# Interface changes in a minibinder against a bacterial polyhydroxyalkanoic acid system protein

The target was a bacterial polyhydroxyalkanoic acid system protein.

Target sequence: MEKIIERKLEAGSSIKLQEKLDSRMNELKKKFGGEEMSYYWGQEKKKLMIKSRYFTGEIHLTPKSLQMWIDIPFLFRPFKGKVVTELTNEINSIVNNGENYENTQQAV

Starting binder sequence: DETEELIEQIEEFLDNGDFEAAVAALEEFLKSSDSKEILEVLLFYAEMLLIFAPDDEEEEEAEKVLEKVEKKLQ

The two are predicted to dock like this:
Amino acid sequence: MEKIIERKLEAGSSIKLQEKLDSRMNELKKKFGGEEMSYYWGQEKKKLMIKSRYFTGEIHLTPKSLQMWIDIPFLFRPFKGKVVTELTNEINSIVNNGENYENTQQAV
Amino acid sequence: DETEELIEQIEEFLDNGDFEAAVAALEEFLKSSDSKEILEVLLFYAEMLLIFAPDDEEEEEAEKVLEKVEKKLQ
């Protein structure tokens, strides 16, 4: 596995992120179908394990940080850049929304 | 081997932003291979190109290749 993202967290925000991550993973599972992707939490919800047809991943939460680790199979290597970009965008959205106001309107 | 060559070609074309060349490479491998293992890799790559297609034209081209691979796997 290789680390693709590391974000510093504000004190106390990791519990809110656990809830947001769980909700987001459930949305992604519905989008890609339950058979294409699964996820589960490790002990004390410190690690979120993600298994899909295309890659395996882990999100590691500490009180001070969020890290994203992935293992991309050799066969999926041509699409690694696109996957990393999309995962990075998703993680940044979750972390930013957890620490900022709701993102209801950006057009103004 | 043949699988590794396919992976390297697709990776190079996508790194260069040449989606059309990536689709064309799948078609060439499809013409040259009767191996079920290679055909399943081509199916996987056609599905991935369809998901990551940058526009409707490239999506349509990826769909055509996907259909050809599915037909040959029957």

All structures and binding outcomes described here were computed rather than measured.

## Binder helix 1

In step 1, the binder carrying isoleucine 7 to leucine and glutamate 11 to tyrosine showed a large loss of predicted affinity relative to the starting design. Ile7 had rested against the target's Phe74, Leu75 and Pro78, while Glu11 had touched Pro78 and formed a salt bridge with Arg77. The variant could not be placed reliably on the target, and the starting sequence remained the working design.

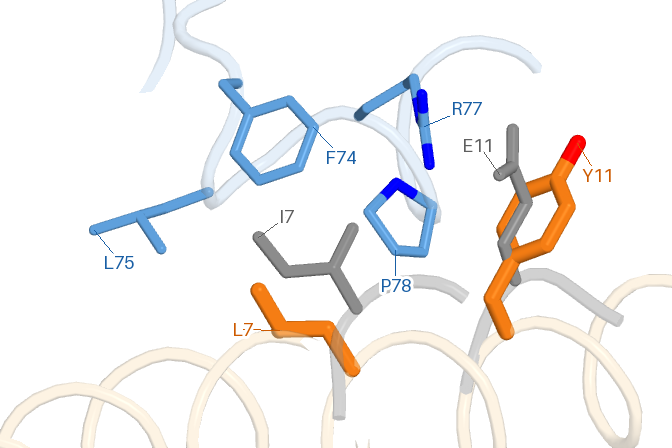
Isoleucine 7 to leucine and glutamate 11 to tyrosine, with old side chains gray, new ones orange, and target Phe74, Leu75, Arg77 and Pro78 blue. Here and below, any dashes link polar atoms that lie close in one sampled model; the description keeps to bonds found in a majority of the models.

Step 2 changed glutamate 11 to glutamine and leucine 14 to phenylalanine, and predicted binding was impaired. Leu14 had lain against the target's Pro78 and Phe79. The new contacts were uncertain, but glutamine lacks the charge for a salt bridge, and a rigid ring may have fitted poorly at position 14.

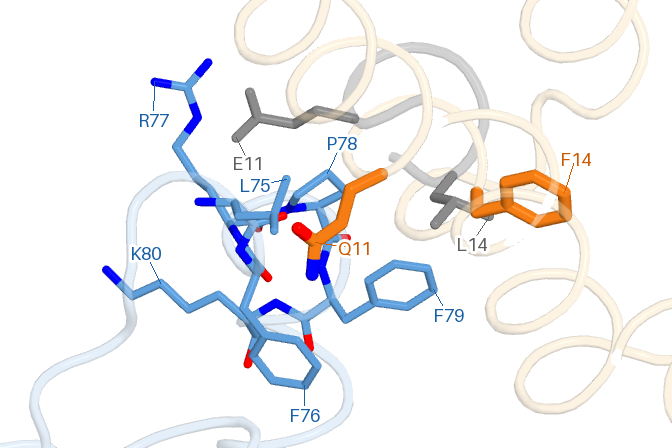
Glutamate 11 to glutamine and leucine 14 to phenylalanine, overlaid on the earlier pose beside target Leu75 through Lys80.

The computed verdict on step 3, isoleucine 10 to histidine and leucine 14 to tyrosine, was greatly reduced binding. Both original side chains had met the target's Pro78, and no dependable binding mode emerged without them. Larger, more polar rings may have suited this nonpolar surface badly.

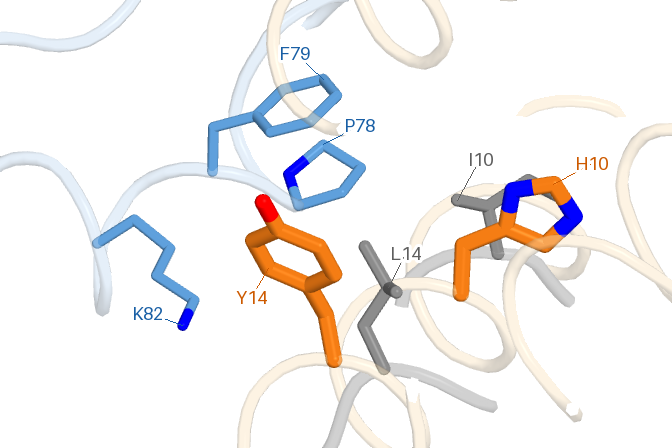
Isoleucine 10 to histidine and leucine 14 to tyrosine near target Pro78, Phe79 and Lys82.

## The face formed by binder helices 1 and 3

With isoleucine 38 to glutamate in step 4, predicted binding deteriorated versus the working design. Ile38, in helix 3, had made no consistent contact with the target, and the variant's placement was uncertain, so the contacts did not explain the loss.

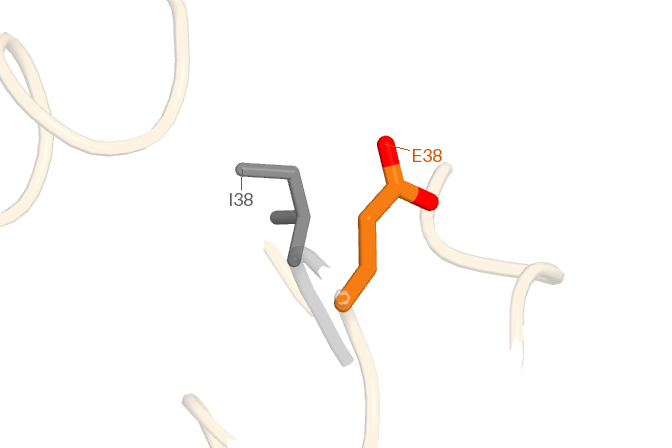
Isoleucine 38 to glutamate, with no target residue close enough to be drawn.

Once step 5 changed leucine 14 to tyrosine, phenylalanine 44 to arginine and glutamate 47 to asparagine, the binder was expected to grip far more loosely. Phe44 had contacted the target's Tyr54, Leu75 and Phe76, and Glu47 had paired with its Arg53. No reliable complex was obtained. Removing an acid and adding a positive charge near that arginine plausibly contributed.

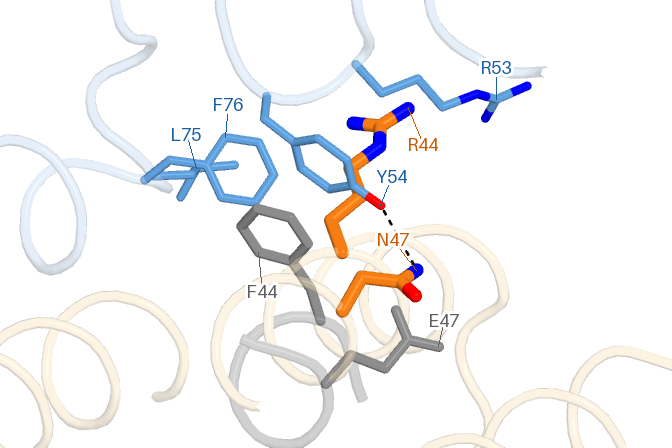
Phenylalanine 44 to arginine and glutamate 47 to asparagine near target Arg53, Tyr54, Leu75 and Phe76.

Carrying glutamate 8 to glutamine and phenylalanine 52 to methionine, the step 6 binder was predicted to attach less firmly. Glu8 had only grazed the target's Arg77, whereas Phe52 had leaned on its Phe79 and Lys82. Loss of the ring seemed the likelier cause, although the changes were not separated and the new geometry was unresolved.

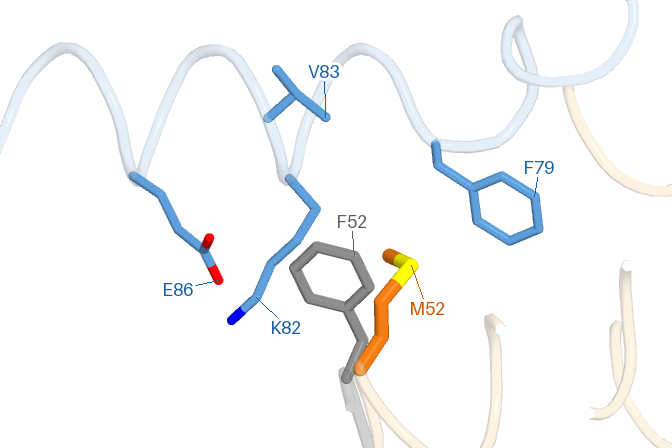
Phenylalanine 52 to methionine near target Phe79, Lys82, Val83 and Glu86.

In step 7, the binder carrying isoleucine 10 to leucine showed essentially no change in predicted affinity. Both isomers contacted the target's Pro78, suggesting that either aliphatic shape served there. The starting sequence was still the working design.

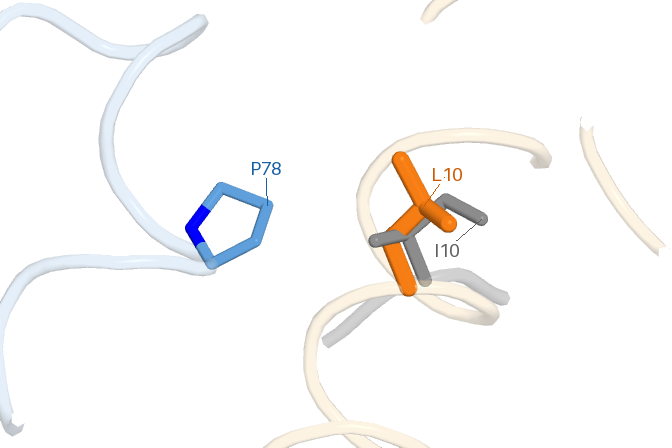
Isoleucine 10 to leucine beside target Pro78.

Step 8 changed leucine 14 to methionine and phenylalanine 44 to aspartate, and a large enhancement of predicted binding followed. Met14 kept the contacts with the target's Pro78 and Phe79 and also reached Lys82. Asp44 gave up the target's Tyr54 and Leu75, retained Phe76 and formed a salt bridge with Arg53. Elsewhere, binder Glu47 gained a hydrogen bond to target Tyr54, and binder Phe52 lost contact with target Phe79. Methionine's flexible reach and the new charge pair could each have helped, and both changes entered the working design.

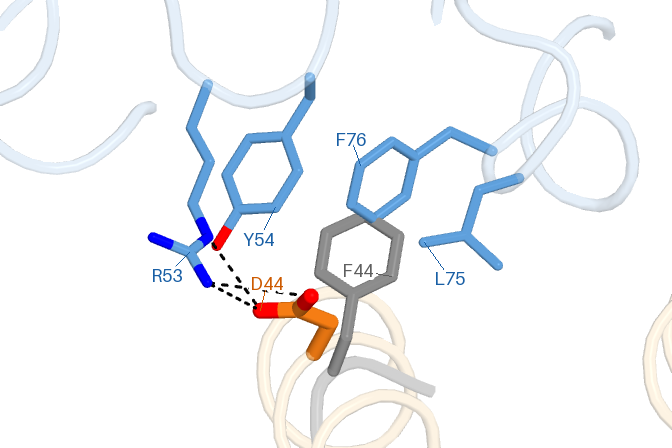
Phenylalanine 44 to aspartate near target Arg53, Tyr54, Leu75 and Phe76.

## Positions facing the target's arginines and aromatic rings

For step 9, glutamate 11 to glycine, aspartate 44 to glutamate and leucine 49 to isoleucine, the computed verdict was reduced binding. Glu44 still paired with target Arg53, and Ile49, like leucine, met target Phe79. Gly11, however, lost the salt bridge to target Arg77 and scarcely reached Pro78. Binder Met14 also left that proline, and Glu47 lost its hydrogen bond. Glycine, which has no side chain and tends to destabilize helices, was a plausible cause.

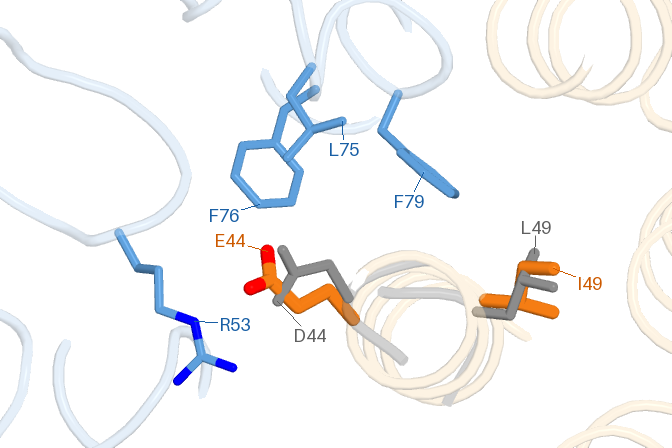
Aspartate 44 to glutamate and leucine 49 to isoleucine near target Arg53, Leu75, Phe76 and Phe79.

Step 10 combined isoleucine 10 to tyrosine, tyrosine 45 to leucine and methionine 48 to leucine, and modelled binding deteriorated sharply. Tyr45 had hydrogen-bonded to the backbone of target Leu75 while contacting that residue, Phe76, Pro78 and Phe79. Ile10 had met target Pro78, and Met48 the target's Tyr54, Phe76 and Phe79. The variant had no well-defined position and was dropped. Leucine at 45 could not have supplied tyrosine's side-chain hydrogen bonding or its broad ring.

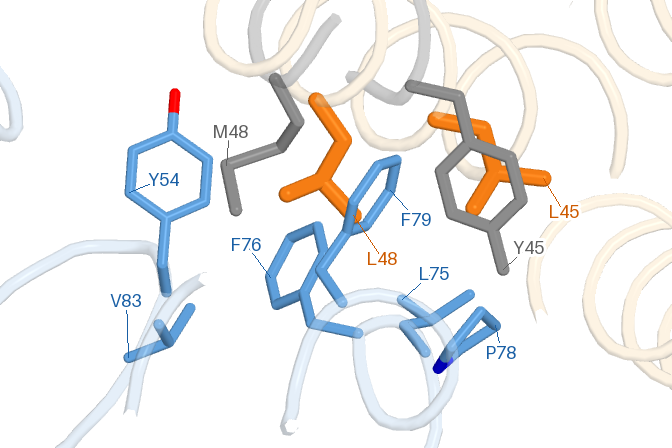
Tyrosine 45 to leucine and methionine 48 to leucine near target Tyr54, Leu75, Phe76, Pro78 and Phe79.

After glutamate 47 to aspartate in step 11, the binder was expected to grip about as tightly as the working design. The shorter acid lost the hydrogen bond to target Tyr54, and binder Met48 lost contact with target Phe76. The hydrogen bond therefore appeared to contribute little. The change was not kept.

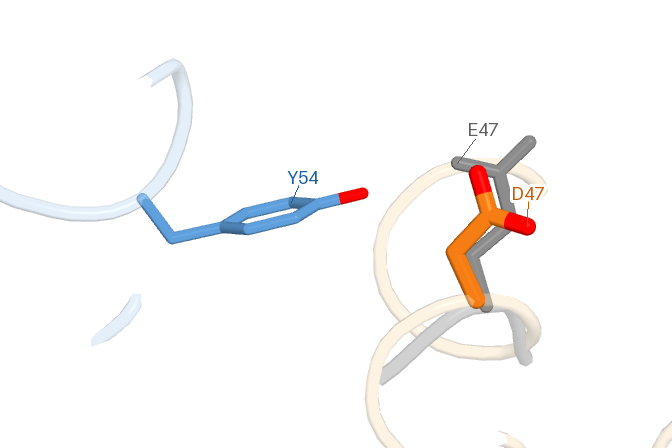
Glutamate 47 to aspartate beside target Tyr54.

With methionine 48 to leucine alone, the step 12 binder was predicted to attach more firmly. Leu48 met the same target rings, Tyr54, Phe76 and Phe79, and binder Asp44 gained contact with Tyr54. The less flexible leucine may have fitted this aromatic cluster better. The change was carried forward, and it suggested that the loss in step 10 had involved position 10, position 45 or both.

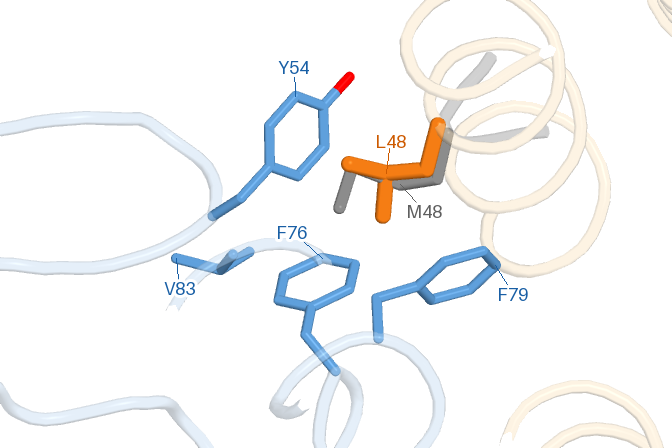
Methionine 48 to leucine near target Tyr54, Phe76, Phe79 and Val83.

## The binder's amino-terminal region and the middle of helix 3

In step 13, the binder carrying aspartate 1 to serine, isoleucine 7 to methionine and glutamate 47 to lysine showed a gain in predicted affinity. Position 1 made no lasting target contact in either form. Met7 kept the target's Phe74 and Leu75 but lost Pro78, a contact that binder Tyr45 also lost. Lys47 merely brushed target Tyr54, without the earlier hydrogen bond. These contacts did not account for the gain. All three changes joined the working design.

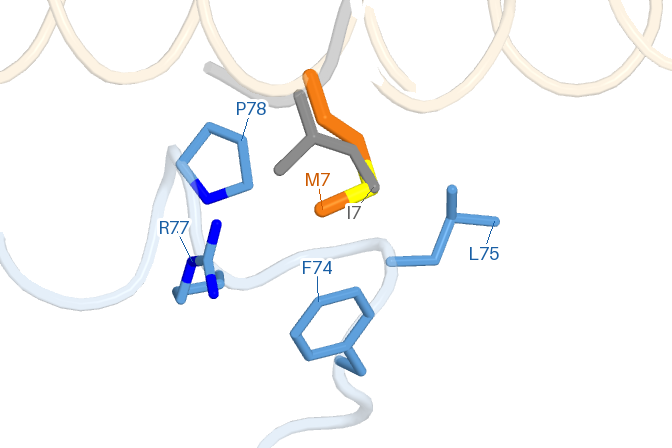
Isoleucine 7 to methionine near target Phe74, Leu75, Arg77 and Pro78.

Step 14 changed glutamate 4 to leucine and glutamine 9 to lysine, with no net effect on predicted binding. Neither helix 1 position had consistently touched the target. Leu4 now reached target Phe74 while Lys9 stayed clear, so an added nonpolar contact brought no evident benefit in this pairing. Neither change was retained.

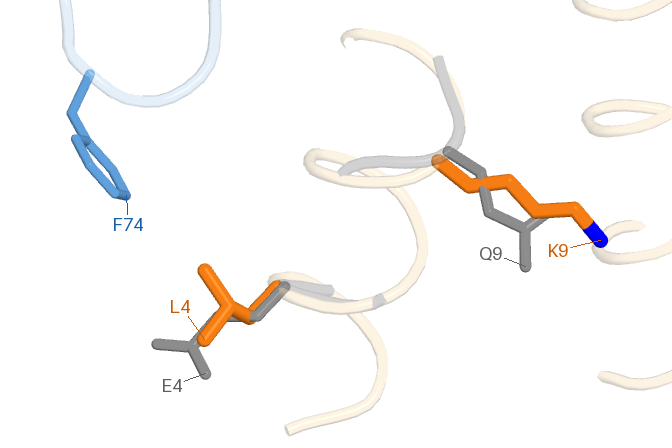
Glutamate 4 to leucine and glutamine 9 to lysine, shown with target Phe74.

The verdict on step 15, glutamate 11 to arginine, aspartate 44 to valine and leucine 48 to glutamate, was greatly reduced predicted binding. No trustworthy arrangement was found for the complex. The changes removed the acidic partners of target Arg77 and Arg53 and put a charge where Leu48 had met the aromatic cluster. Any of these could have been costly.

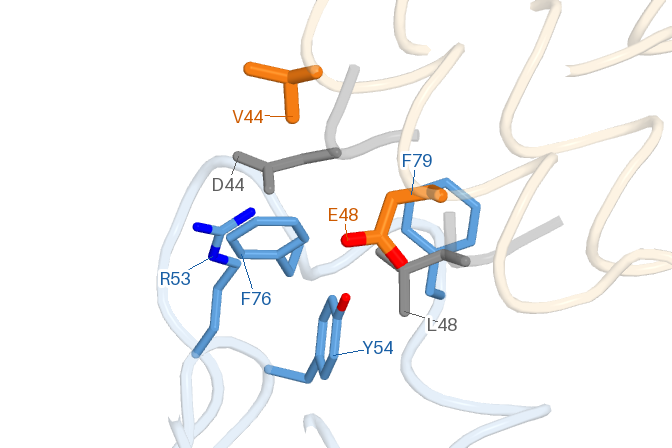
Aspartate 44 to valine and leucine 48 to glutamate near target Arg53, Tyr54, Phe76 and Phe79.

Carrying lysine 47 to methionine and leucine 48 to isoleucine, the step 16 binder was predicted to attach less firmly. Met47, like lysine, only skimmed target Tyr54, Ile48 met the same rings as leucine, and binder Phe52 gained contact with target Glu86. The contacts offered no clear explanation, although isoleucine's branching near the backbone may have fitted less well. Both changes were discarded.

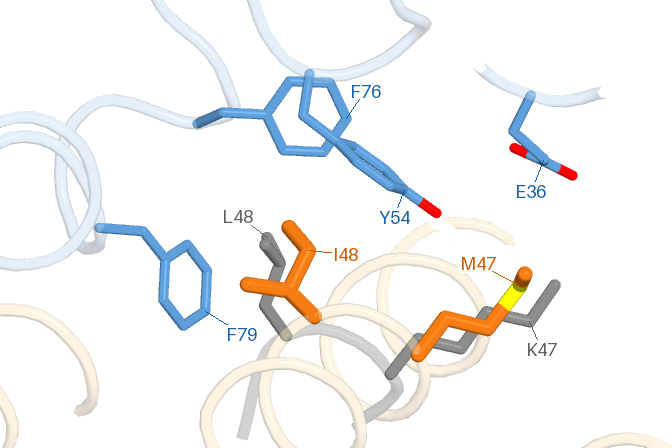
Lysine 47 to methionine and leucine 48 to isoleucine near target Glu36, Tyr54, Phe76 and Phe79.

## The interface as a whole

The best design came from step 13 and was predicted to bind far better than the starting one. It carried aspartate 1 to serine, isoleucine 7 to methionine, leucine 14 to methionine, phenylalanine 44 to aspartate, glutamate 47 to lysine and methionine 48 to leucine.

Final binder sequence: SETEELMEQIEEFMDNGDFEAAVAALEEFLKSSDSKEILEVLLDYAKLLLIFAPDDEEEEEAEKVLEKVEKKLQ

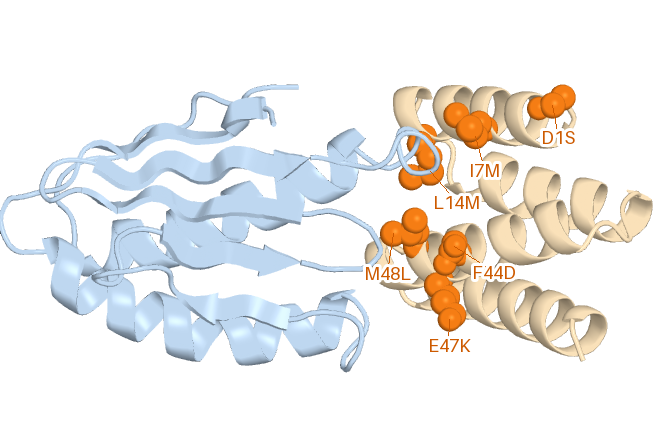
The final complex, with the target pale blue, the binder pale orange and side chains that differ from the start as orange spheres.

The predictions favored a nonpolar binder surface over the target's loop from Phe74 to Phe79. On helix 1, this meant methionine at 7 and 14, each introduced alongside other changes, and isoleucine or leucine at 10. On helix 3, leucine at 48, against the target's Tyr54, Phe76 and Phe79, was the only gain traced to a single change. Tyr45 supplied the hydrogen bond to the target's Leu75 backbone. Binder Val41 and Leu49 covered target Leu75 and Phe79, respectively, while binder Ile51 and Phe52 extended the surface to the target's helices at Lys31, Phe32, Lys82 and Val83.

The predictions also favored acids opposite the target's arginines, with Glu11 facing Arg77 and Asp44 facing Arg53. With Asp44 present, position 47 did not need to be acidic. They disfavored glutamate at 38, despite the lack of target contact there. They also disfavored variants that replaced Glu11, Tyr45 or Phe52, or that placed rings at 10 or 14, arginine or valine at 44, or glutamate or isoleucine at 48, although those changes were tested only in combinations.